Nanobody side chains at an acidic helical site on Target of Myb protein 1

This site on human Target of Myb protein 1 mixes exposed hydrophobic side chains with many carboxylates, mostly on helices. A binder has to cover the nonpolar surface without stripping water from acidic groups that it cannot pair with. The binder here is a nanobody, and all its structures and binding effects are computed estimates that only experiment could confirm.

Target sequence: GPLGSEQIGKLRSELEMVSGNVRVMSEMLTELVPTQAEPADLELLQELNRTCRAMQQRVLELIPQIANEQLTEELLIVNDNLNNVFLRHERFERFRTGQTTKA

Starting nanobody: QVQLQESGGGLVQSGGSLRLSCAASRNIAFLREMGWYRQAPGNQRELVASINIYGNTNYVDSVKGRFTISRDIAENTVYLQMNSLNPEDTAVYYCKGVRVRGGREVDYWGKGTQVTVSS

Backbone model:
Amino acid sequence: GPLGSEQIGKLRSELEMVSGNVRVMSEMLTELVPTQAEPADLELLQELNRTCRAMQQRVLELIPQIANEQLTEELLIVNDNLNNVFLRHERFERFRTGQTTKA
Amino acid sequence: QVQLQESGGGLVQSGGSLRLSCAASRNIAFLREMGWYRQAPGNQRELVASINIYGNTNYVDSVKGRFTISRDIAENTVYLQMNSLNPEDTAVYYCKGVRVRGGREVDYWGKGTQVTVSS
Repeated sequence: GPLGSEQIGKLRSELEMVSGNVRVMSEMLTELVPTQAEPADLELLQELNRTCRAMQQRVLELIPQIANEQLTEELLIVNDNLNNVFLRHERFERFRTGQTTKA
Repeated sequence: QVQLQESGGGLVQSGGSLRLSCAASRNIAFLREMGWYRQAPGNQRELVASINIYGNTNYVDSVKGRFTISRDIAENTVYLQMNSLNPEDTAVYYCKGVRVRGGREVDYWGKGTQVTVSS
């Protein structure tokens, strides 16, 4: 059934938290040089990646359950942003570990 | 090395509001946690509010419902919105940032900003 106003508010607050974590990952990926990154920063990036992937799993589970059109659109946008940051992280890791065939 | 600079302190009447800002010299996305501490004369520095890298917040009981910590990652700034201030909130407020390097926590502190609440 349809979500009440309290449930919608809680979901939007959770989505804001997801978007914040995506922003943190994005800022780190922009600033870090893959071959020169400090171990502690790489560790934090890995933790954020795991956290964001767990958040994505919840987002994907919610999308088919939500009848609210506006909220569904918000979930899809957040999911797109998650996918984008994961692709950036995967490319960063390939370059850092030397698994790319060109510089 | 992260440099932290507080602003927004001052004199305010009881029941009033202030917004503290803490500008960081480096991208705060790399700080595991940021927070506000305060120290009144003759007392030890105590935690007021913190926000971790994931966005989770923590508050000391005496400020819950009155103070809100937030961050603007793009502006490398952390804020403390202080509402319903009372004279017991009078203190020097310090911004703290925590980074992990080589498996050890490294603390960075600002110089502090004075908040004075008159009755």

Numbering is sequential along each chain and follows no antibody scheme. Each step makes one or more replacements in the reference, the best nanobody so far.

The first step is Ile53Met in CDR2, where isoleucine rests against target Val24 and Leu44. It is predicted to be very harmful, and no reliable bound arrangement emerges. A long, flexible methionine may fit this patch less well than a compact, branched side chain.

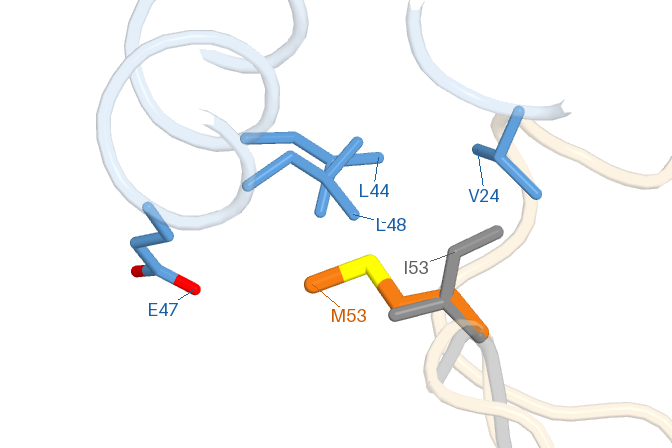
Ile53Met is laid onto the earlier pose near target Val24 and Leu44, with the old side chain gray, the new one orange and target residues blue. The close-ups each come from a single predicted structure, whose polar contacts are dashed; the description keeps to bonds found in a majority of the models.

Arg99Tyr replaces a CDR3 arginine that forms a salt bridge with target Asp41. This is predicted to impair binding severely. The nanobody's placement becomes uncertain, plausibly because neutral tyrosine cannot balance the carboxylate's charge.

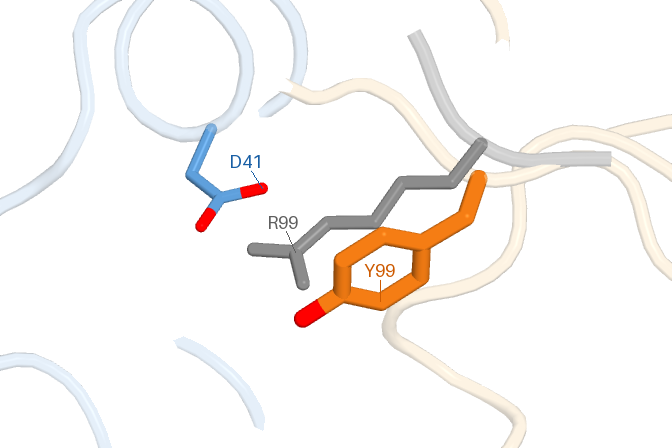
Arg99Tyr is superimposed on the earlier pose beside target Asp41.

Asn27Tyr+Arg101Asn changes a CDR1 asparagine that hydrogen-bonds to target Glu27 and Glu31, and a CDR3 arginine paired with target Glu38. The combination is predicted to be harmless, but brings no gain and is not kept. The nanobody binds differently: Tyr27 lies against target Glu27 and Met28 and hydrogen-bonds to Glu31, while Asn101 hydrogen-bonds to target Glu47 and Thr51. These contacts may offset those lost.

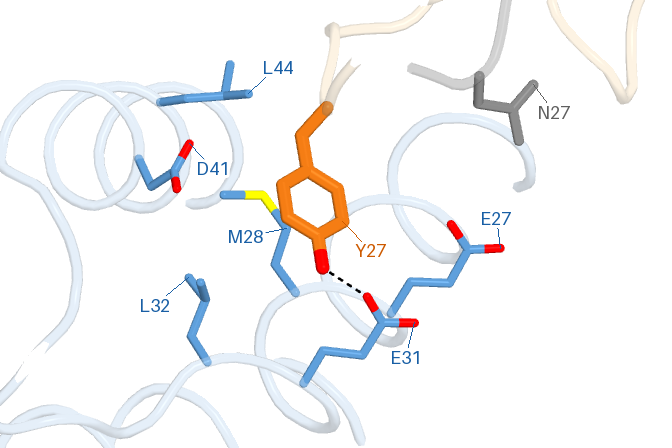
Asn27Tyr appears near target Glu27, Met28 and Glu31, with the old binder laid onto the new pose.

Arg101Tyr alone also removes the salt bridge to target Glu38. Predicted binding is essentially unchanged, and the reference stays. Tyrosine leans on target Ala40, which suggests that this charge pair is replaceable.

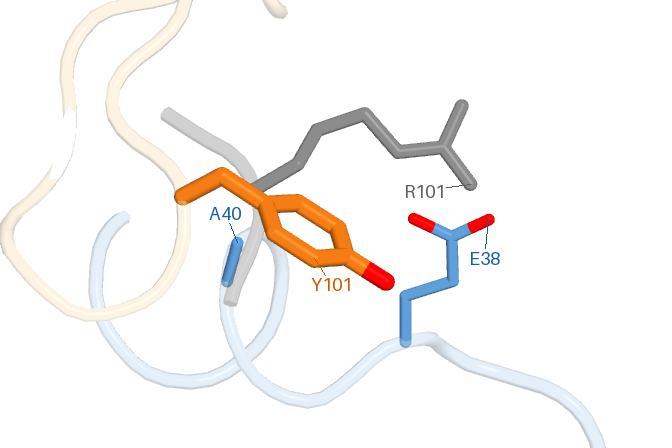
Arg101Tyr is shown with target Glu38 and Ala40.

Tyr54Thr alters a CDR2 tyrosine that hydrogen-bonds to target Glu47 and covers Leu48 and Thr51. It is predicted to be harmless, without displacing the reference. Threonine touches target Glu47 and Thr51 and makes a backbone hydrogen bond to Asn21, while binder Ile53 gains contact with target Leu48. Together they may compensate for the missing ring.

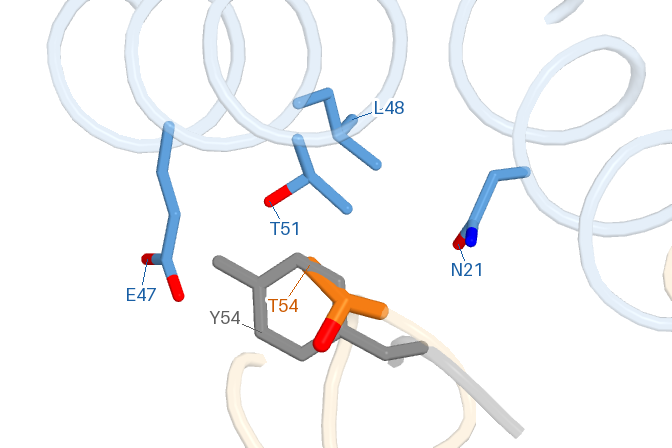
Tyr54Thr is shown among target Asn21, Glu47, Leu48 and Thr51.

Tyr54Ser takes the same ring away from target Glu47, Leu48 and Thr51. The predicted effect is very harmful, with no dependable model of the complex. Serine lacks threonine's methyl group, so this position probably needs some nonpolar surface.

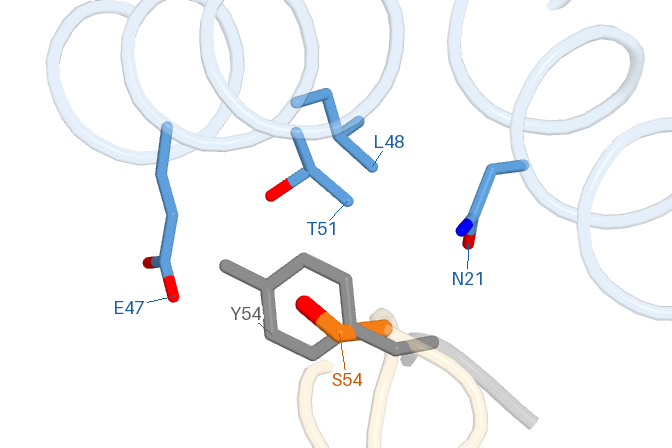
Tyr54Ser appears with target Asn21, Glu47, Leu48 and Thr51.

Phe30Asn+Arg101Thr changes the CDR1 ring nestled among target Met28, Glu31, Leu32 and Asp41, along with the arginine paired with target Glu38. The pair is predicted to impair binding greatly, and its contacts cannot be assigned. Since position 101 tolerates other neutral residues, loss of the ring's hydrophobic surface is the likelier cause, though it is not tested alone.

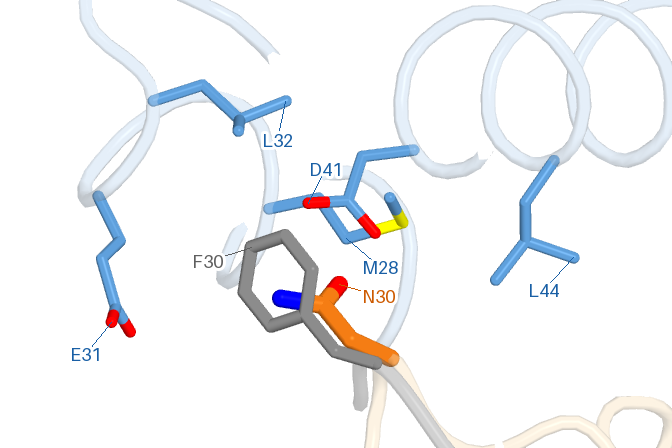
Phe30Asn is laid onto the earlier pose among target Met28, Glu31, Leu32 and Asp41.

Ile53Leu+Tyr54Lys replaces adjacent CDR2 residues, the first touching target Val24 and Leu44, the second target Glu47, Leu48 and Thr51. This step is predicted to be harmless and is not carried forward. The nanobody relocates, with Leu53 on target Leu76 and Lys54 hydrogen-bonded to target Thr72 and the Ile66 backbone. The result therefore does not show that either residue suits the original patch.

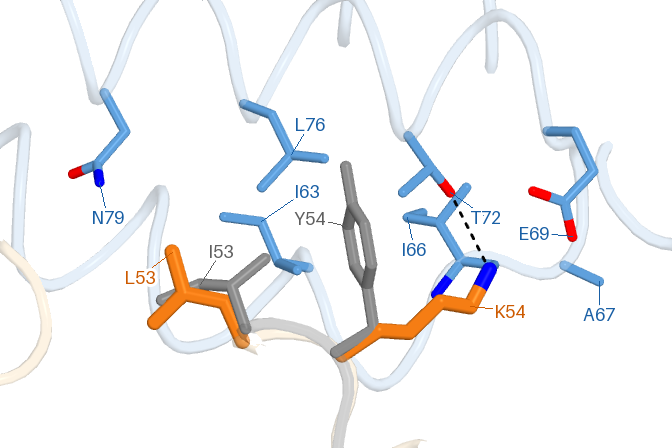
Ile53Leu+Tyr54Lys appears near target Ile66, Thr72 and Leu76, with the old binder laid onto the new pose.

Ala29Phe enlarges a CDR1 residue that sits against target Val24. It is predicted to be highly harmful. No convincing bound geometry is found, possibly because a phenyl ring cannot fit so close to the helix.

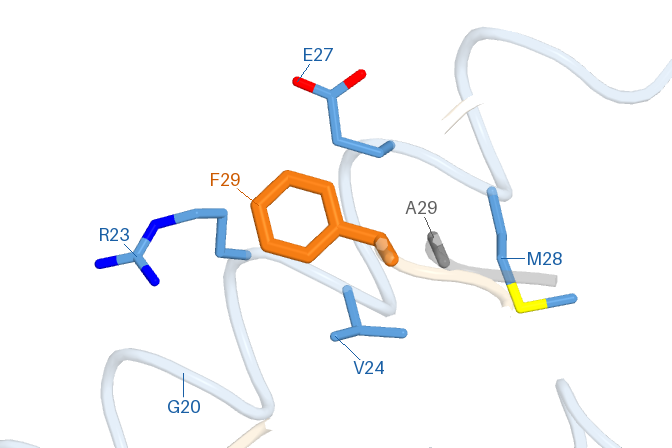
Ala29Phe is shown with target Gly20, Arg23, Val24, Glu27 and Met28.

Gly55Lys+Arg101Asp changes a CDR2 glycine that grazes target Met17 and the arginine that pairs with target Glu38. Together they are predicted to impair binding severely, leaving the interface unresolved. Aspartate may be repelled by the acidic surface, or lysine may strain a turn suited to glycine; the two effects cannot be separated.

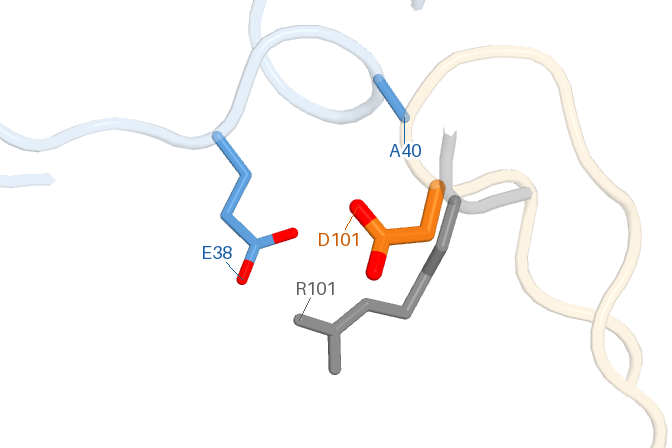
Arg101Asp is superimposed on the earlier pose near target Glu38 and Ala40.

Arg101Ser puts a small polar residue in place of the arginine bridging to target Glu38. It is predicted to improve binding and becomes the reference. Serine only brushes target Ala40, so its contacts do not explain the gain. It may avoid the cost of immobilizing a long side chain.

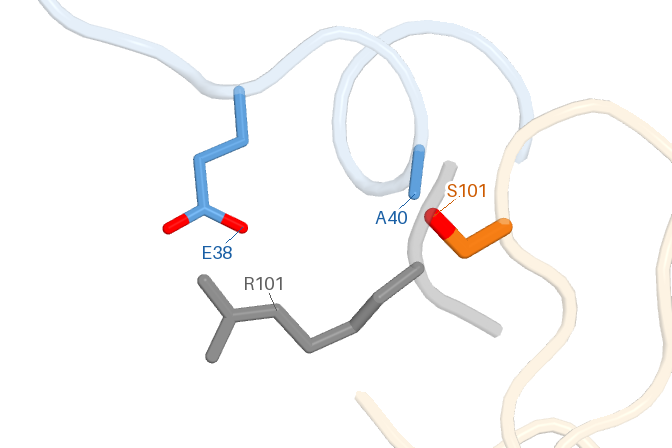
Arg101Ser is shown beside target Glu38 and Ala40.

Phe30Leu+Arg99Lys alters the ring against target Met28, Glu31, Leu32 and Asp41, and the arginine that now bridges both target Glu38 and Asp41. The step is predicted to be very harmful, and the nanobody cannot be placed reliably. Hydrophobic character and charge are both conserved, so shape probably matters: the broad ring, the forked guanidinium group, or both.

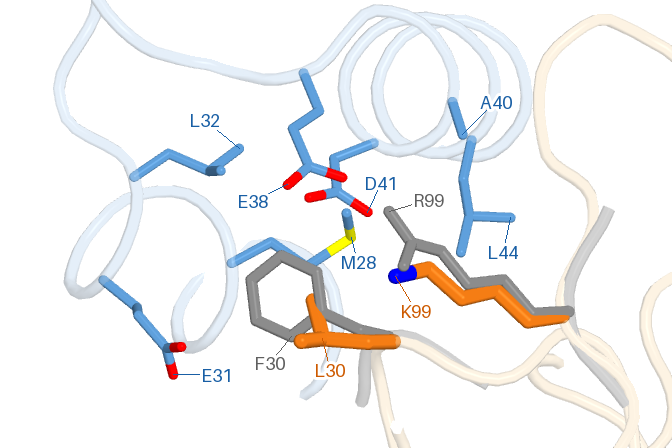
Phe30Leu+Arg99Lys is laid onto the earlier pose near target Met28, Leu32, Glu38 and Asp41.

Tyr54Phe+Gly102Asp removes the hydroxyl from the tyrosine that hydrogen-bonds to target Glu47, and replaces a CDR3 glycine in marginal contact with target Glu43. The pair is predicted to be helpful and joins Ser101 in the reference. Phe54 loses that bond but keeps the reference's packing against target Glu47, Leu48 and Thr51 and its backbone hydrogen bond to Asn21. Binder Asp102 lies near target Glu38, a potentially repulsive pairing, and framework Ile73 loses contact with target Glu27. However, binder Val100 now meets target Ala40, and binder Ser101 hydrogen-bonds to target Glu38. A better seated CDR3 could explain the gain, but neither replacement can be credited alone.

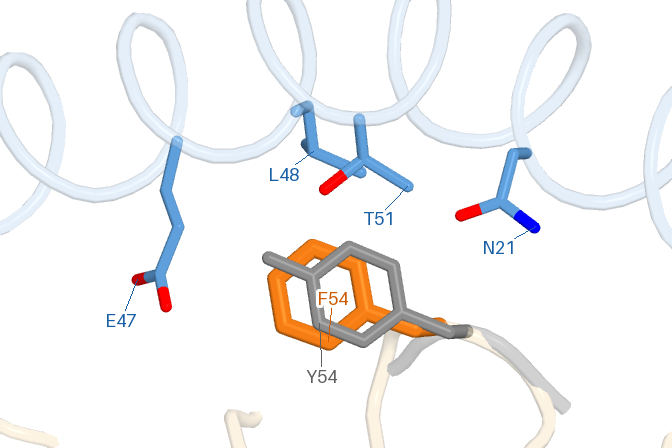
Tyr54Phe is shown among target Asn21, Glu47, Leu48 and Thr51.

Val100Ile adds one carbon to the CDR3 valine resting on target Ala40. It is predicted to impair binding and is dropped. Although larger, isoleucine hardly reaches that alanine, suggesting that the extra bulk disturbs the loop's fit.

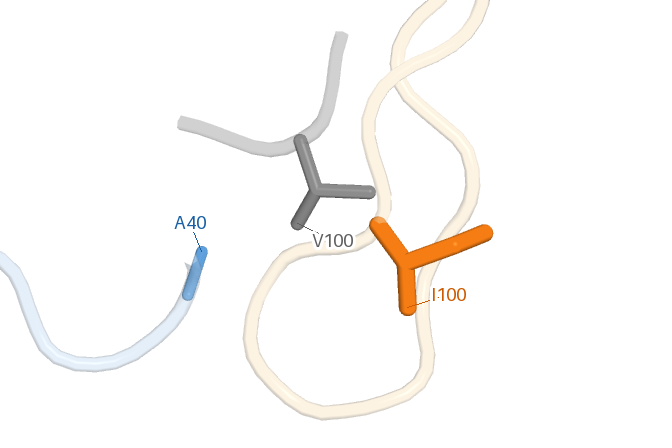
Val100Ile appears beside target Ala40.

Arg99Leu puts a hydrocarbon side chain where arginine bridges target Glu38 and Asp41. This is predicted to be very harmful, with no trustworthy bound structure. Leucine probably leaves both carboxylates without a charged partner, consistent with the result for tyrosine here.

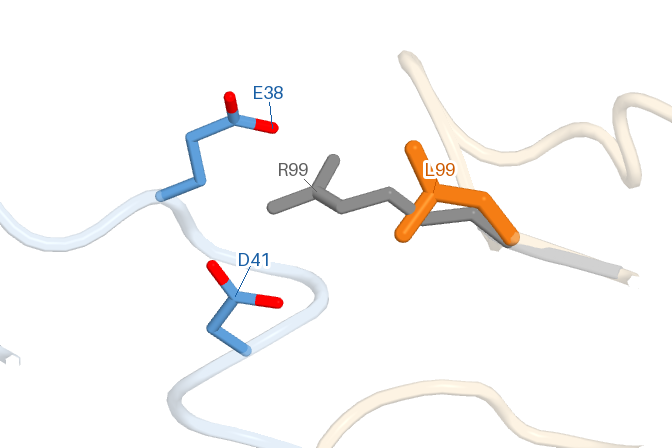
Arg99Leu is superimposed on the earlier pose with target Glu38 and Asp41.

Ile53Val trims one carbon from the CDR2 isoleucine, which in the current reference touches target Val24. The replacement is predicted to improve binding and is kept. Valine contacts both target Val24 and Leu44, and binder Arg32 also settles against that leucine. The shorter branched side chain may let the surfaces approach more closely.

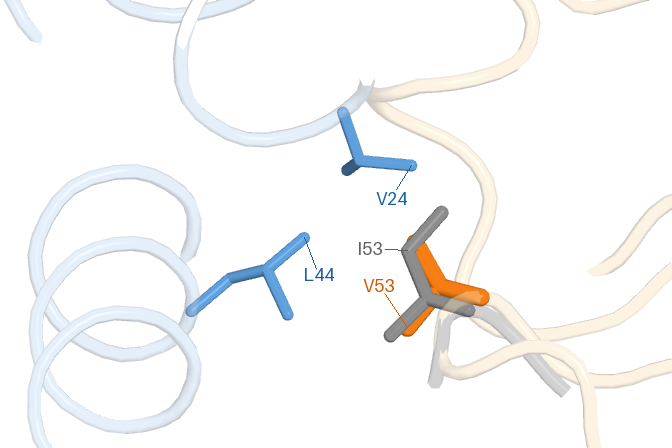
Ile53Val is shown with target Val24 and Leu44.

The best design overall is Ile53Val+Tyr54Phe+Arg101Ser+Gly102Asp. It is predicted to improve binding greatly over the starting nanobody, and its interface is modelled with confidence.

Final nanobody: QVQLQESGGGLVQSGGSLRLSCAASRNIAFLREMGWYRQAPGNQRELVASINVFGNTNYVDSVKGRFTISRDIAENTVYLQMNSLNPEDTAVYYCKGVRVSDGREVDYWGKGTQVTVSS

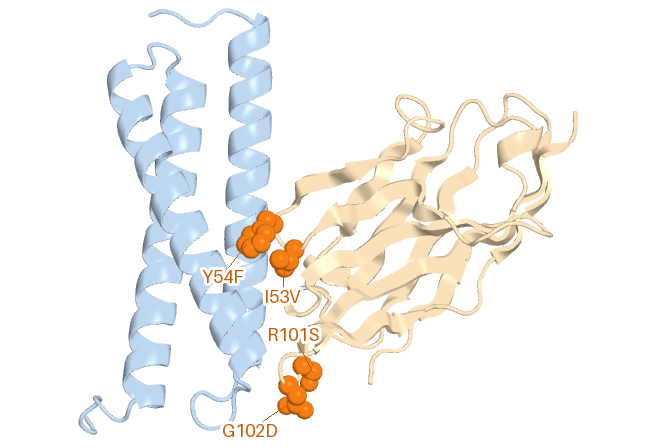
The final complex has the target in pale blue and the binder in pale orange, with side chains that differ from the start as orange spheres.

The predictions favor closely fitted nonpolar side chains along the target's helices: Phe30 against target Met28 and Leu32, a small Ala29 against target Val24, and a compact Val53 on target Val24 and Leu44. Position 54 appears to need some nonpolar surface near target Leu48 and Thr51, supplied by an aromatic ring or threonine. Among the charged contacts, they favor keeping Arg99 on target Glu38 and Asp41. Binder Arg26 and Arg32 pair with target Glu31 and Glu47, respectively, although their importance is untested. Elsewhere in CDR3, valine is preferred at 100 and serine at 101, so not every nearby carboxylate needs its own arginine. The predictions argue against bulk at 29, methionine at 53, serine at 54, isoleucine at 100 and loss of Arg99, and, on the evidence of paired replacements only, against giving up Phe30.